Mutating a minibinder against a bacterial endonuclease

The target is an endonuclease from Gammaproteobacteria, possibly one domain of the full protein. Its binding site combines helices, strands and loops, and the binder is a 79-residue miniprotein.

Target sequence: MRLLGLLLLVSTVGAVQAESHVIERQYDGFNLWIDCDLRGHVMYKYTLEKDLYDLDRINKFTLAQDVPAECQQLSTDTYKVNDVSTYDRGHGVPFNHMEHTVKAARQTNYMVNVWPQHRDLNRGAMLRTERIADCYRDLGSVTVYGGIIKGATPTNTDYLESHGIVTPGYFWKVLIRKKNAIAWILPNGPGISKSKLDDYIVSVKNLESIIGYVFPAPEEVKAVKPSRSWIIPELCGWE

Starting binder: MRDRLRVLLVELDVSTLDADALKALIDEAKKSLGKPKSSLIRNKDDGSVSEVVAIAMRNKDGKLVVDIFDGRGSARITL

Modelled complex:
């Protein structure tokens, strides 16, 4: 140590750059796992209880004050290429699931909770997954996990210069309710409509093997690929 | 919780998978663009059998590509 190693050890300490840096943030009603190399969440988790709240939409997107600058996007602007917005600022944790406080609602608009999400997906199949959770929360708590899969190759790099991020290849979501669970892997592209949501169902077990996370549901439920998504009850008023 | 997140998956060397099973899975994925297809595929390196997921899509240039995931990594194959 004192001979050669002290100076050489100090000199070599900063050489490791290959490993991913994932930090956790706990907000008012949800958790994010943020990858500092990707500058956004890779997973989120929250639990919905009975819906007792309603807030007016807050449209301002911000950087998170509690997140290092290297771990988040370079801009809060909409995702445009030549004035065309093919991709929305797509929430991970939706605004209308975090309406119990103004603070919680504003925290959903942190850019670490936002990815470029194709408008067909965000306004289609993804929205239907949010509506399913929103309807079932009144019948008992619903735990929601979700995140991205970048894939070996991202969908595009259109926002790399402006926002410091790649466009994710896929989004995934798991709903857990009582002893039931359902999962989807949703491509980040055109034509992913509400009516096609069931096409994207995967078993929870498949998703676990892909992302390396073990979800808290019965093993027999996780092994089965359901043939359809949970039905939205007529009383919910979404359909 | 205990398990390490793998959302930053490394590149998968698809040659470690049983070639005939992988081809069959890719052929199924091509029939239904955007829809995840899965099958149990043997890993030739250690003999284990795992679920492999394939999703076929068209990229921005109109070329057919297939993403392959096996829990250790991912790969994109341009067809």
């Amino acid at each position: 140590m004192r001979l050669l190693g002290l100076l050489l050890l100090v000199s070599t300490v900063g050489a490791v750059q290959a490993e991913s840096h994932v930090i956790e943030r706990q907000y008012d009603g949800f958790n994010l796992w943020i990858d500092c190399d990707l500058r956004g969440h890779v997973m989120y988790k929250y639990t919905l209880e009975k819906d007792l709240y309603d807030l007016d939409r807050i449209n301002k997107f911000t950087l998170a004050q509690d997140v290092p600058a290297e771990c988040q996007q370079l801009s809060t602007d909409t995702y445009k290429v030549n004035d065309v917005s093919t991709y929305d600022r797509g929430h991970g944790v939706p605004f209308n699931h975090m309406e119990h406080t103004v603070k919680a609602a504003r925290q959903t608009n942190y850019m670490v909770n936002v990815w470029p999400q194709h408008r067909d997906l965000n306004r289609g199949a993804m929205l239907r997954t949010e509506r399913i959770a929103d309807c079932y929360r009144d019948l008992g708590s619903v735990t929601v996990y979700g995140g991205i899969i970048k894939g070996a190759t991202p969908t595009n790099t259109d926002y790399l210069e402006s926002h410091g991020i790649v466009t994710p290849g896929y989004f995934w979501k798991v709903l857990i309710r009582k002893k039931n669970a359902i999962a989807w892997i949703l491509p980040n592209g055109p034509g992913i409509s509400k009516s096609k949501l069931d096409d994207y169902i995967v078993s929870v077990k498949n998703l676990e093997s892909i992302i390396g996370y073990v979800f808290p549901a019965p093993e027999e439920v996780k092994a089965v690929k359901p043939s359809r998504s949970w039905i939205i009850p007529e009383l919910c008023g979404w359909e | 919780m205990r398990d390490r997140l793998r959302v930053l998956l490394v590149e998968l060397d698809v040659s470690t998978l049983d070639a005939d099973a992988l081809k069959a899975l890719i052929d199924e994925a091509k029939k239904s663009l955007g829809k995840p297809k899965s099958s149990l595929i043997r890993n030739k390196d250690d003999g284990s059998v795992s679920e492999v997921v394939a999703i076929a899509m068209r990229n921005k240039d109109g070329k057919l590509v297939v993403d392959i995931f096996d829990g250790r990594g991912s790969a994109r194959i341009t067809l």

The site includes the target's hydrophobic Ile149, Ile192, Val202 and Ile210, aromatic Tyr170 and Tyr200, and polar Asp199 and Asn206. All structures and mutation effects here are computed predictions, not measurements. Each variant is compared with the parent sequence, meaning the best binder so far, and mutations always refer to the binder.

Problem: What does D67R+F69Q do to affinity for the target?

Solution: It sharply lowers predicted affinity. On the binder's third strand, Asp67 hydrogen bonds to target Tyr170, while Phe69 rests against target Ile149, Tyr170 and Ile210. The variant cannot be placed reliably. Reversing a charge and making a hydrophobic contact polar could both hurt, but their effects cannot be separated.

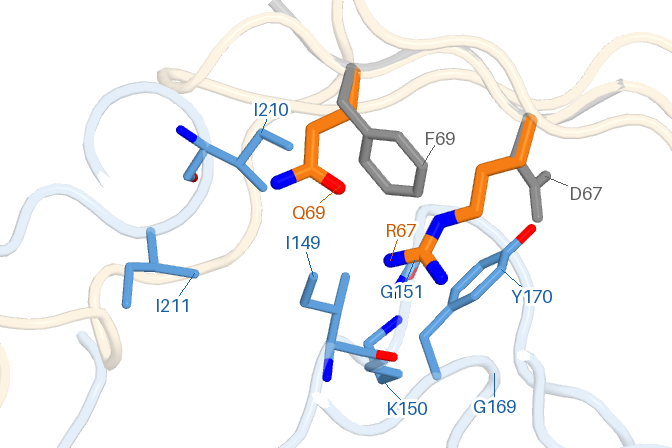
D67R+F69Q overlaid on the parent's pose near target Ile149, Tyr170 and Ile210, with old side chains gray, new ones orange and target residues blue. These views use one predicted model apiece and draw its polar contacts as dashes; the text goes by what most predictions agree on, which may be fewer bonds.

Problem: Is R4E something I'd regret ordering, binding-wise?

Solution: Not really; predicted binding is about the same. The binder's loop residue Arg4 only grazes target Ile211 and Gly212, and glutamate brushes those and Tyr213. Such faint contact may explain why charge matters little here. The parent sequence stays.

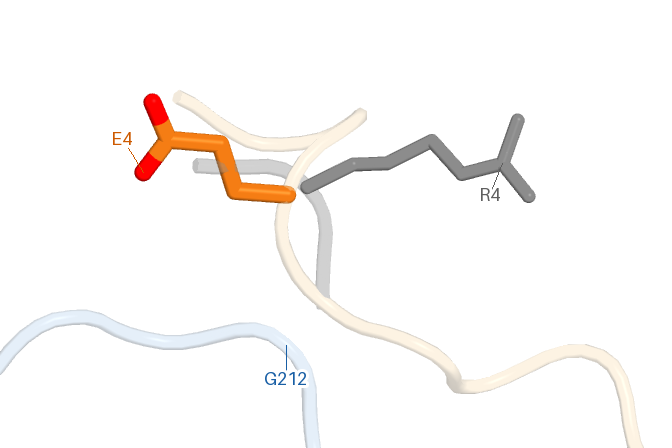
R4E beside target Gly212.

Problem: Is V53L a help, a hindrance, or neither?

Solution: A predicted help, and it is carried forward. On the binder's second strand, Val53 touches target Asn206 and Ile210, whereas leucine settles against Ile210. The longer side chain may fit that helical surface better, outweighing a lost hydrogen bond between binder Ser38 and target Asn206.

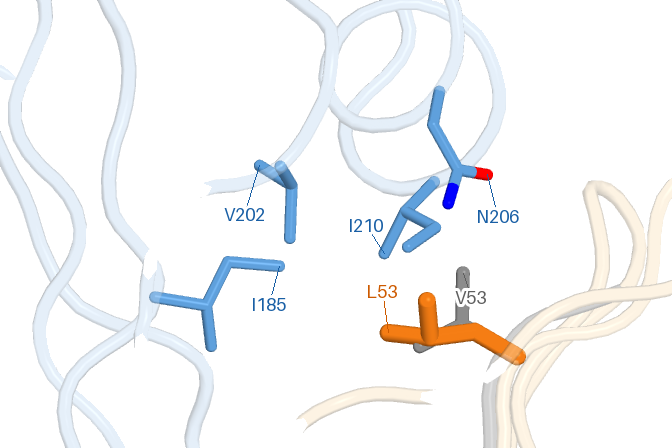
V53L among target Ile185, Val202, Asn206 and Ile210.

Problem: Does P36D tend to improve or spoil binding?

Solution: It is predicted to spoil it badly. Pro36, in a binder loop, nestles against target Tyr200 and Val202, and no dependable arrangement emerges with aspartate. A charge probably suits this nonpolar patch poorly, and the loop may also miss proline's rigidity.

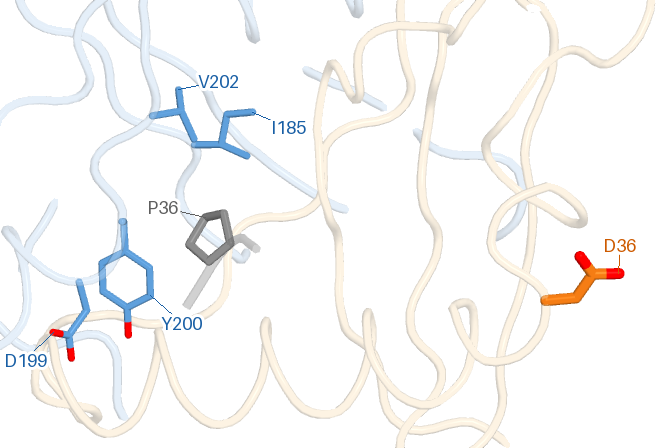
P36D overlaid on the parent's pose near target Asp199, Tyr200 and Val202.

Problem: How would binding shift if the binder took on K35H+F69M?

Solution: It is expected to strengthen, and both mutations join the parent sequence. The binder's loop residue Lys35 lies against target Asp199; histidine keeps that contact and adds a hydrogen bond. Binder Met69 meets target Ile149, Tyr170 and Ile210, just as phenylalanine does. The gain could come from the new bond, methionine's flexibility, or both.

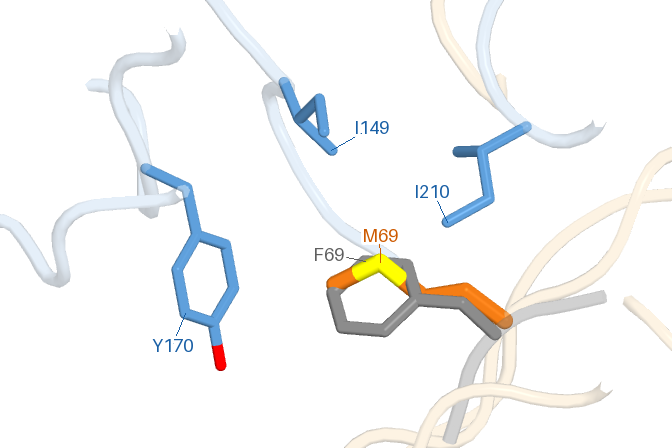
F69M beside target Ile149, Tyr170 and Ile210.

Problem: What does L9V do to affinity?

Solution: Computed affinity falls steeply. Leu9, in the binder's opening loop, leans on target Lys150, and the valine variant finds no convincing position on the target. The shorter side chain may be unable to reach the lysine's hydrocarbon stem.

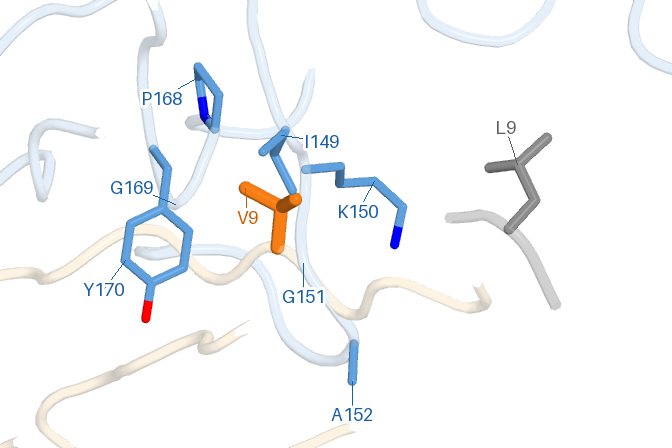
L9V overlaid on the parent's pose near target Ile149, Lys150 and Tyr170.

Problem: Would I regret ordering L5F+G71K?

Solution: Probably; predicted binding gets much worse. In the binder's loops, Leu5 sits against target Val42 and Met43, while Gly71 skims target Ser209 and Ile210. The variant's placement is uncertain. Phenylalanine may be too bulky, or lysine may strain a turn that needs glycine, but neither is tested alone.

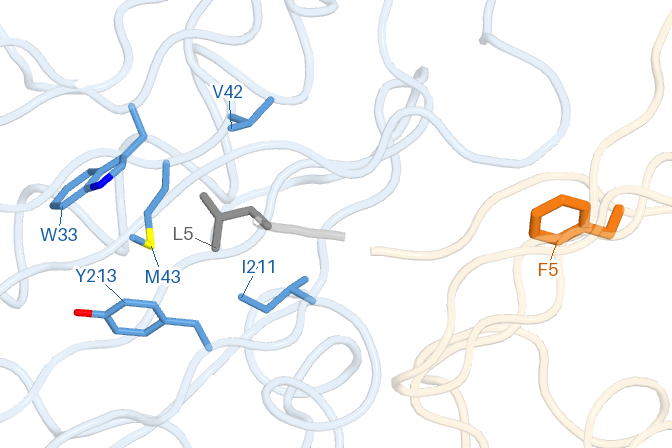
L5F overlaid on the parent's pose near target Trp33, Val42 and Met43.

Problem: What is your verdict on R76V: help, hindrance, or neither?

Solution: A major hindrance to modelled binding. Arg76, on the binder's fourth strand, contacts target Thr153, and valine leaves no trustworthy complex. Arginine's reach may matter, though this contact hardly explains so large a loss.

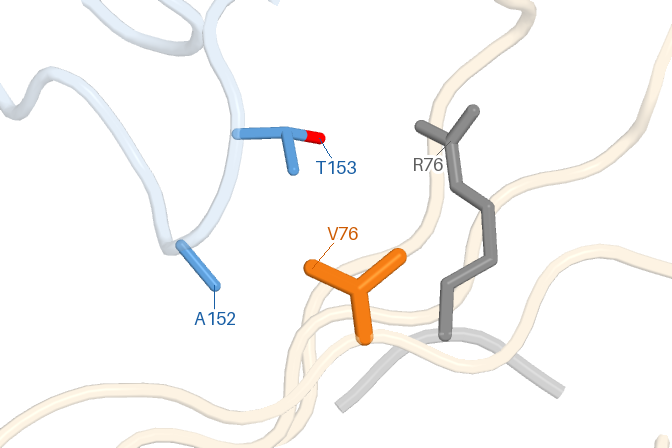
R76V beside target Ala152 and Thr153.

Problem: Could you tell me whether L53V improves or spoils binding?

Solution: It worsens predicted binding, so leucine stays. Both residues touch target Ile210 from the binder's second strand, so contacts alone do not distinguish them. Still, this reversal agrees with V53L, suggesting that leucine fills the space better.

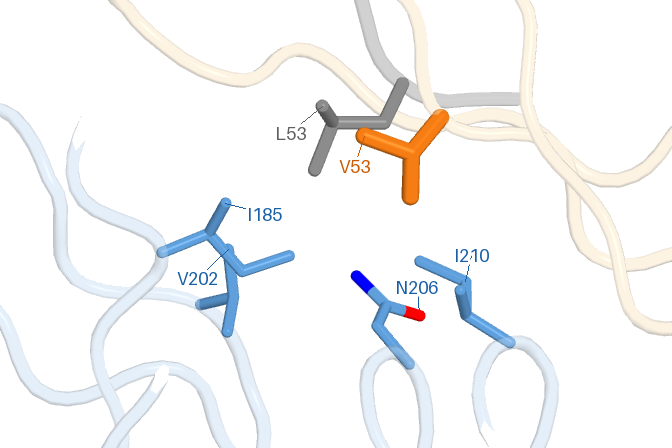
L53V among target Ile185, Val202, Asn206 and Ile210.

Problem: How would binding shift with M57L?

Solution: It is expected to weaken greatly. Met57, on the binder's second strand, now lies against target Tyr170, and with leucine the binder has no clear placement. Both are hydrophobic, so methionine's longer, unbranched shape is probably what suits the ring.

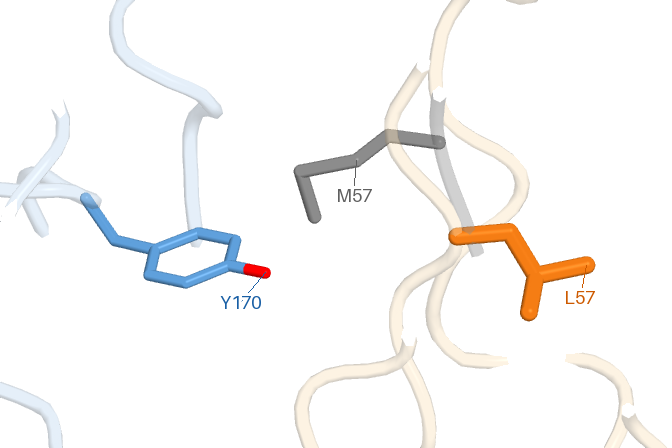
M57L beside target Tyr170.

Problem: What does M69L do to affinity?

Solution: It lowers predicted affinity substantially. From the binder's third strand, Met69 spans target Ile149, Tyr170 and Ile210. Leucine retains only Ile149, and the binder shifts. Since phenylalanine also spans this patch, reach seems to matter as well as hydrophobicity.

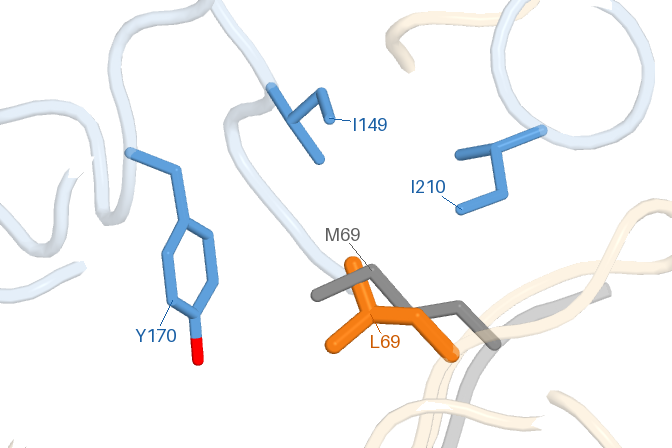
M69L beside target Ile149, Tyr170 and Ile210.

Problem: Is M1Q+R4E an order I'd regret?

Solution: Probably; computed binding is far poorer, with no well-defined complex. In the binder's opening loop, Met1 now has no consistent partner, but Arg4 hydrogen bonds to the backbone of target Ala18. Losing that bond may matter, yet R4E alone is neutral in the starting binder, so the cause remains unclear.

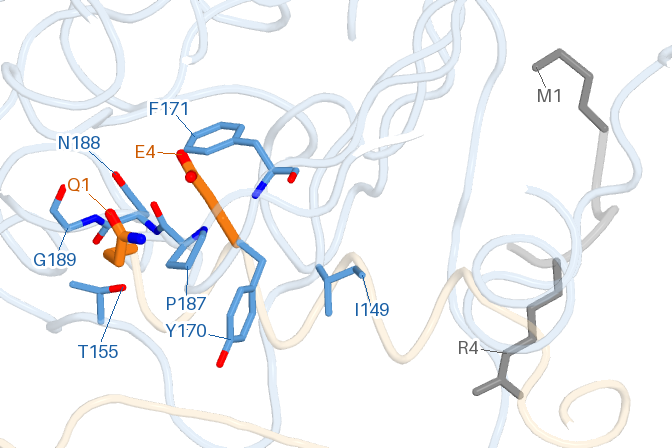
M1Q+R4E overlaid on the parent's pose, with target Ile149, Tyr170 and Pro187 drawn.

Problem: Would you call G34N a help, a hindrance, or neither?

Solution: A help to predicted binding, and it enters the parent sequence. The binder's loop residue Gly34 makes only glancing contact with target Pro187 and Tyr200, whereas asparagine rests on target Ile192. Adding a side chain plausibly fills unused space.

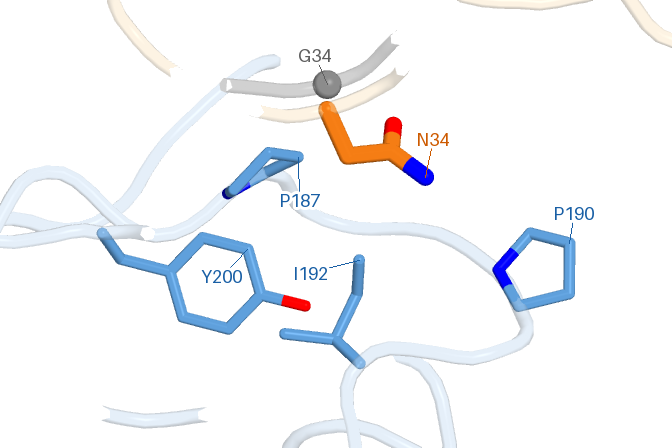
G34N among target Pro187, Pro190, Ile192 and Tyr200.

Problem: Does D67F tend to improve or spoil binding?

Solution: It severely spoils modelled binding. Phenylalanine cannot make the hydrogen bond from the binder's third-strand Asp67 to target Tyr170, and the variant has no reliable fit. This polar link appears important, which is also consistent with D67R+F69Q.

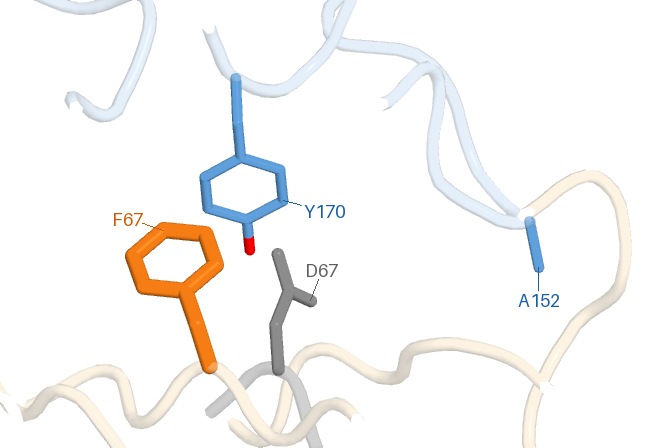
D67F beside target Ala152 and Tyr170.

Problem: How would binding shift if the binder took on N34M?

Solution: It is predicted to weaken markedly. In this binder loop, methionine trades asparagine's contact with target Ile192 for one with Pro187. A compact polar side chain seems to fit better than a long hydrophobic one, though the contacts do not explain the size of the drop.

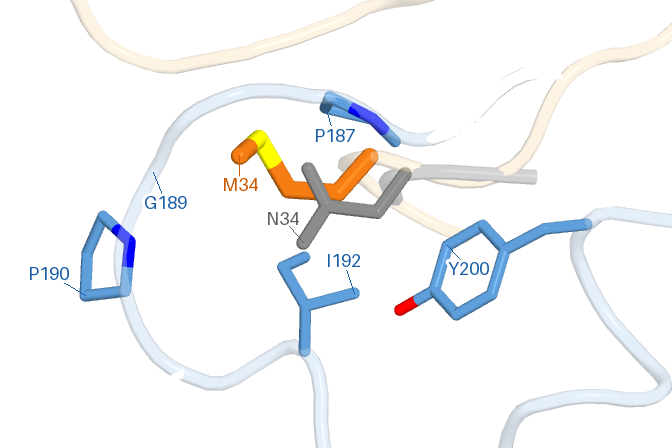
N34M among target Pro187, Pro190, Ile192 and Tyr200.

The best design overall carries G34N+K35H+V53L+F69M. It is predicted to bind far better than the starting binder, with a confidently modelled interface.

Final binder: MRDRLRVLLVELDVSTLDADALKALIDEAKKSLNHPKSSLIRNKDDGSVSEVLAIAMRNKDGKLVVDIMDGRGSARITL

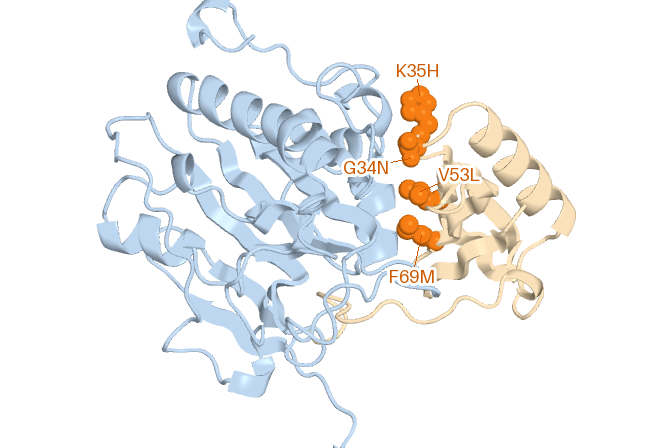
The final complex, with the target pale blue, the binder pale orange and side chains that differ from the start as orange spheres.

The predictions favor a binder whose strands surround target Tyr170, with Asp67 supplying a hydrogen bond and Ile55, Met57 and Met69 supplying hydrophobic contact. Target Ile210 prefers leucine to valine at binder position 53. In the binder's loop, the favored set is compact Asn34 against target Ile192, His35 bonded to target Asp199, and Pro36 against target Tyr200 and Val202, although His35 is introduced only together with Met69. Binder Leu5, against target Trp33 and Met43, extends the interface.

The predictions disfavor shortening binder Leu9 or Arg76, placing aspartate at position 36, and putting large hydrophobic residues at 34 or 67. Even leucine is a poor substitute for methionine at 57 or 69, so side-chain shape appears to count as much as chemical class.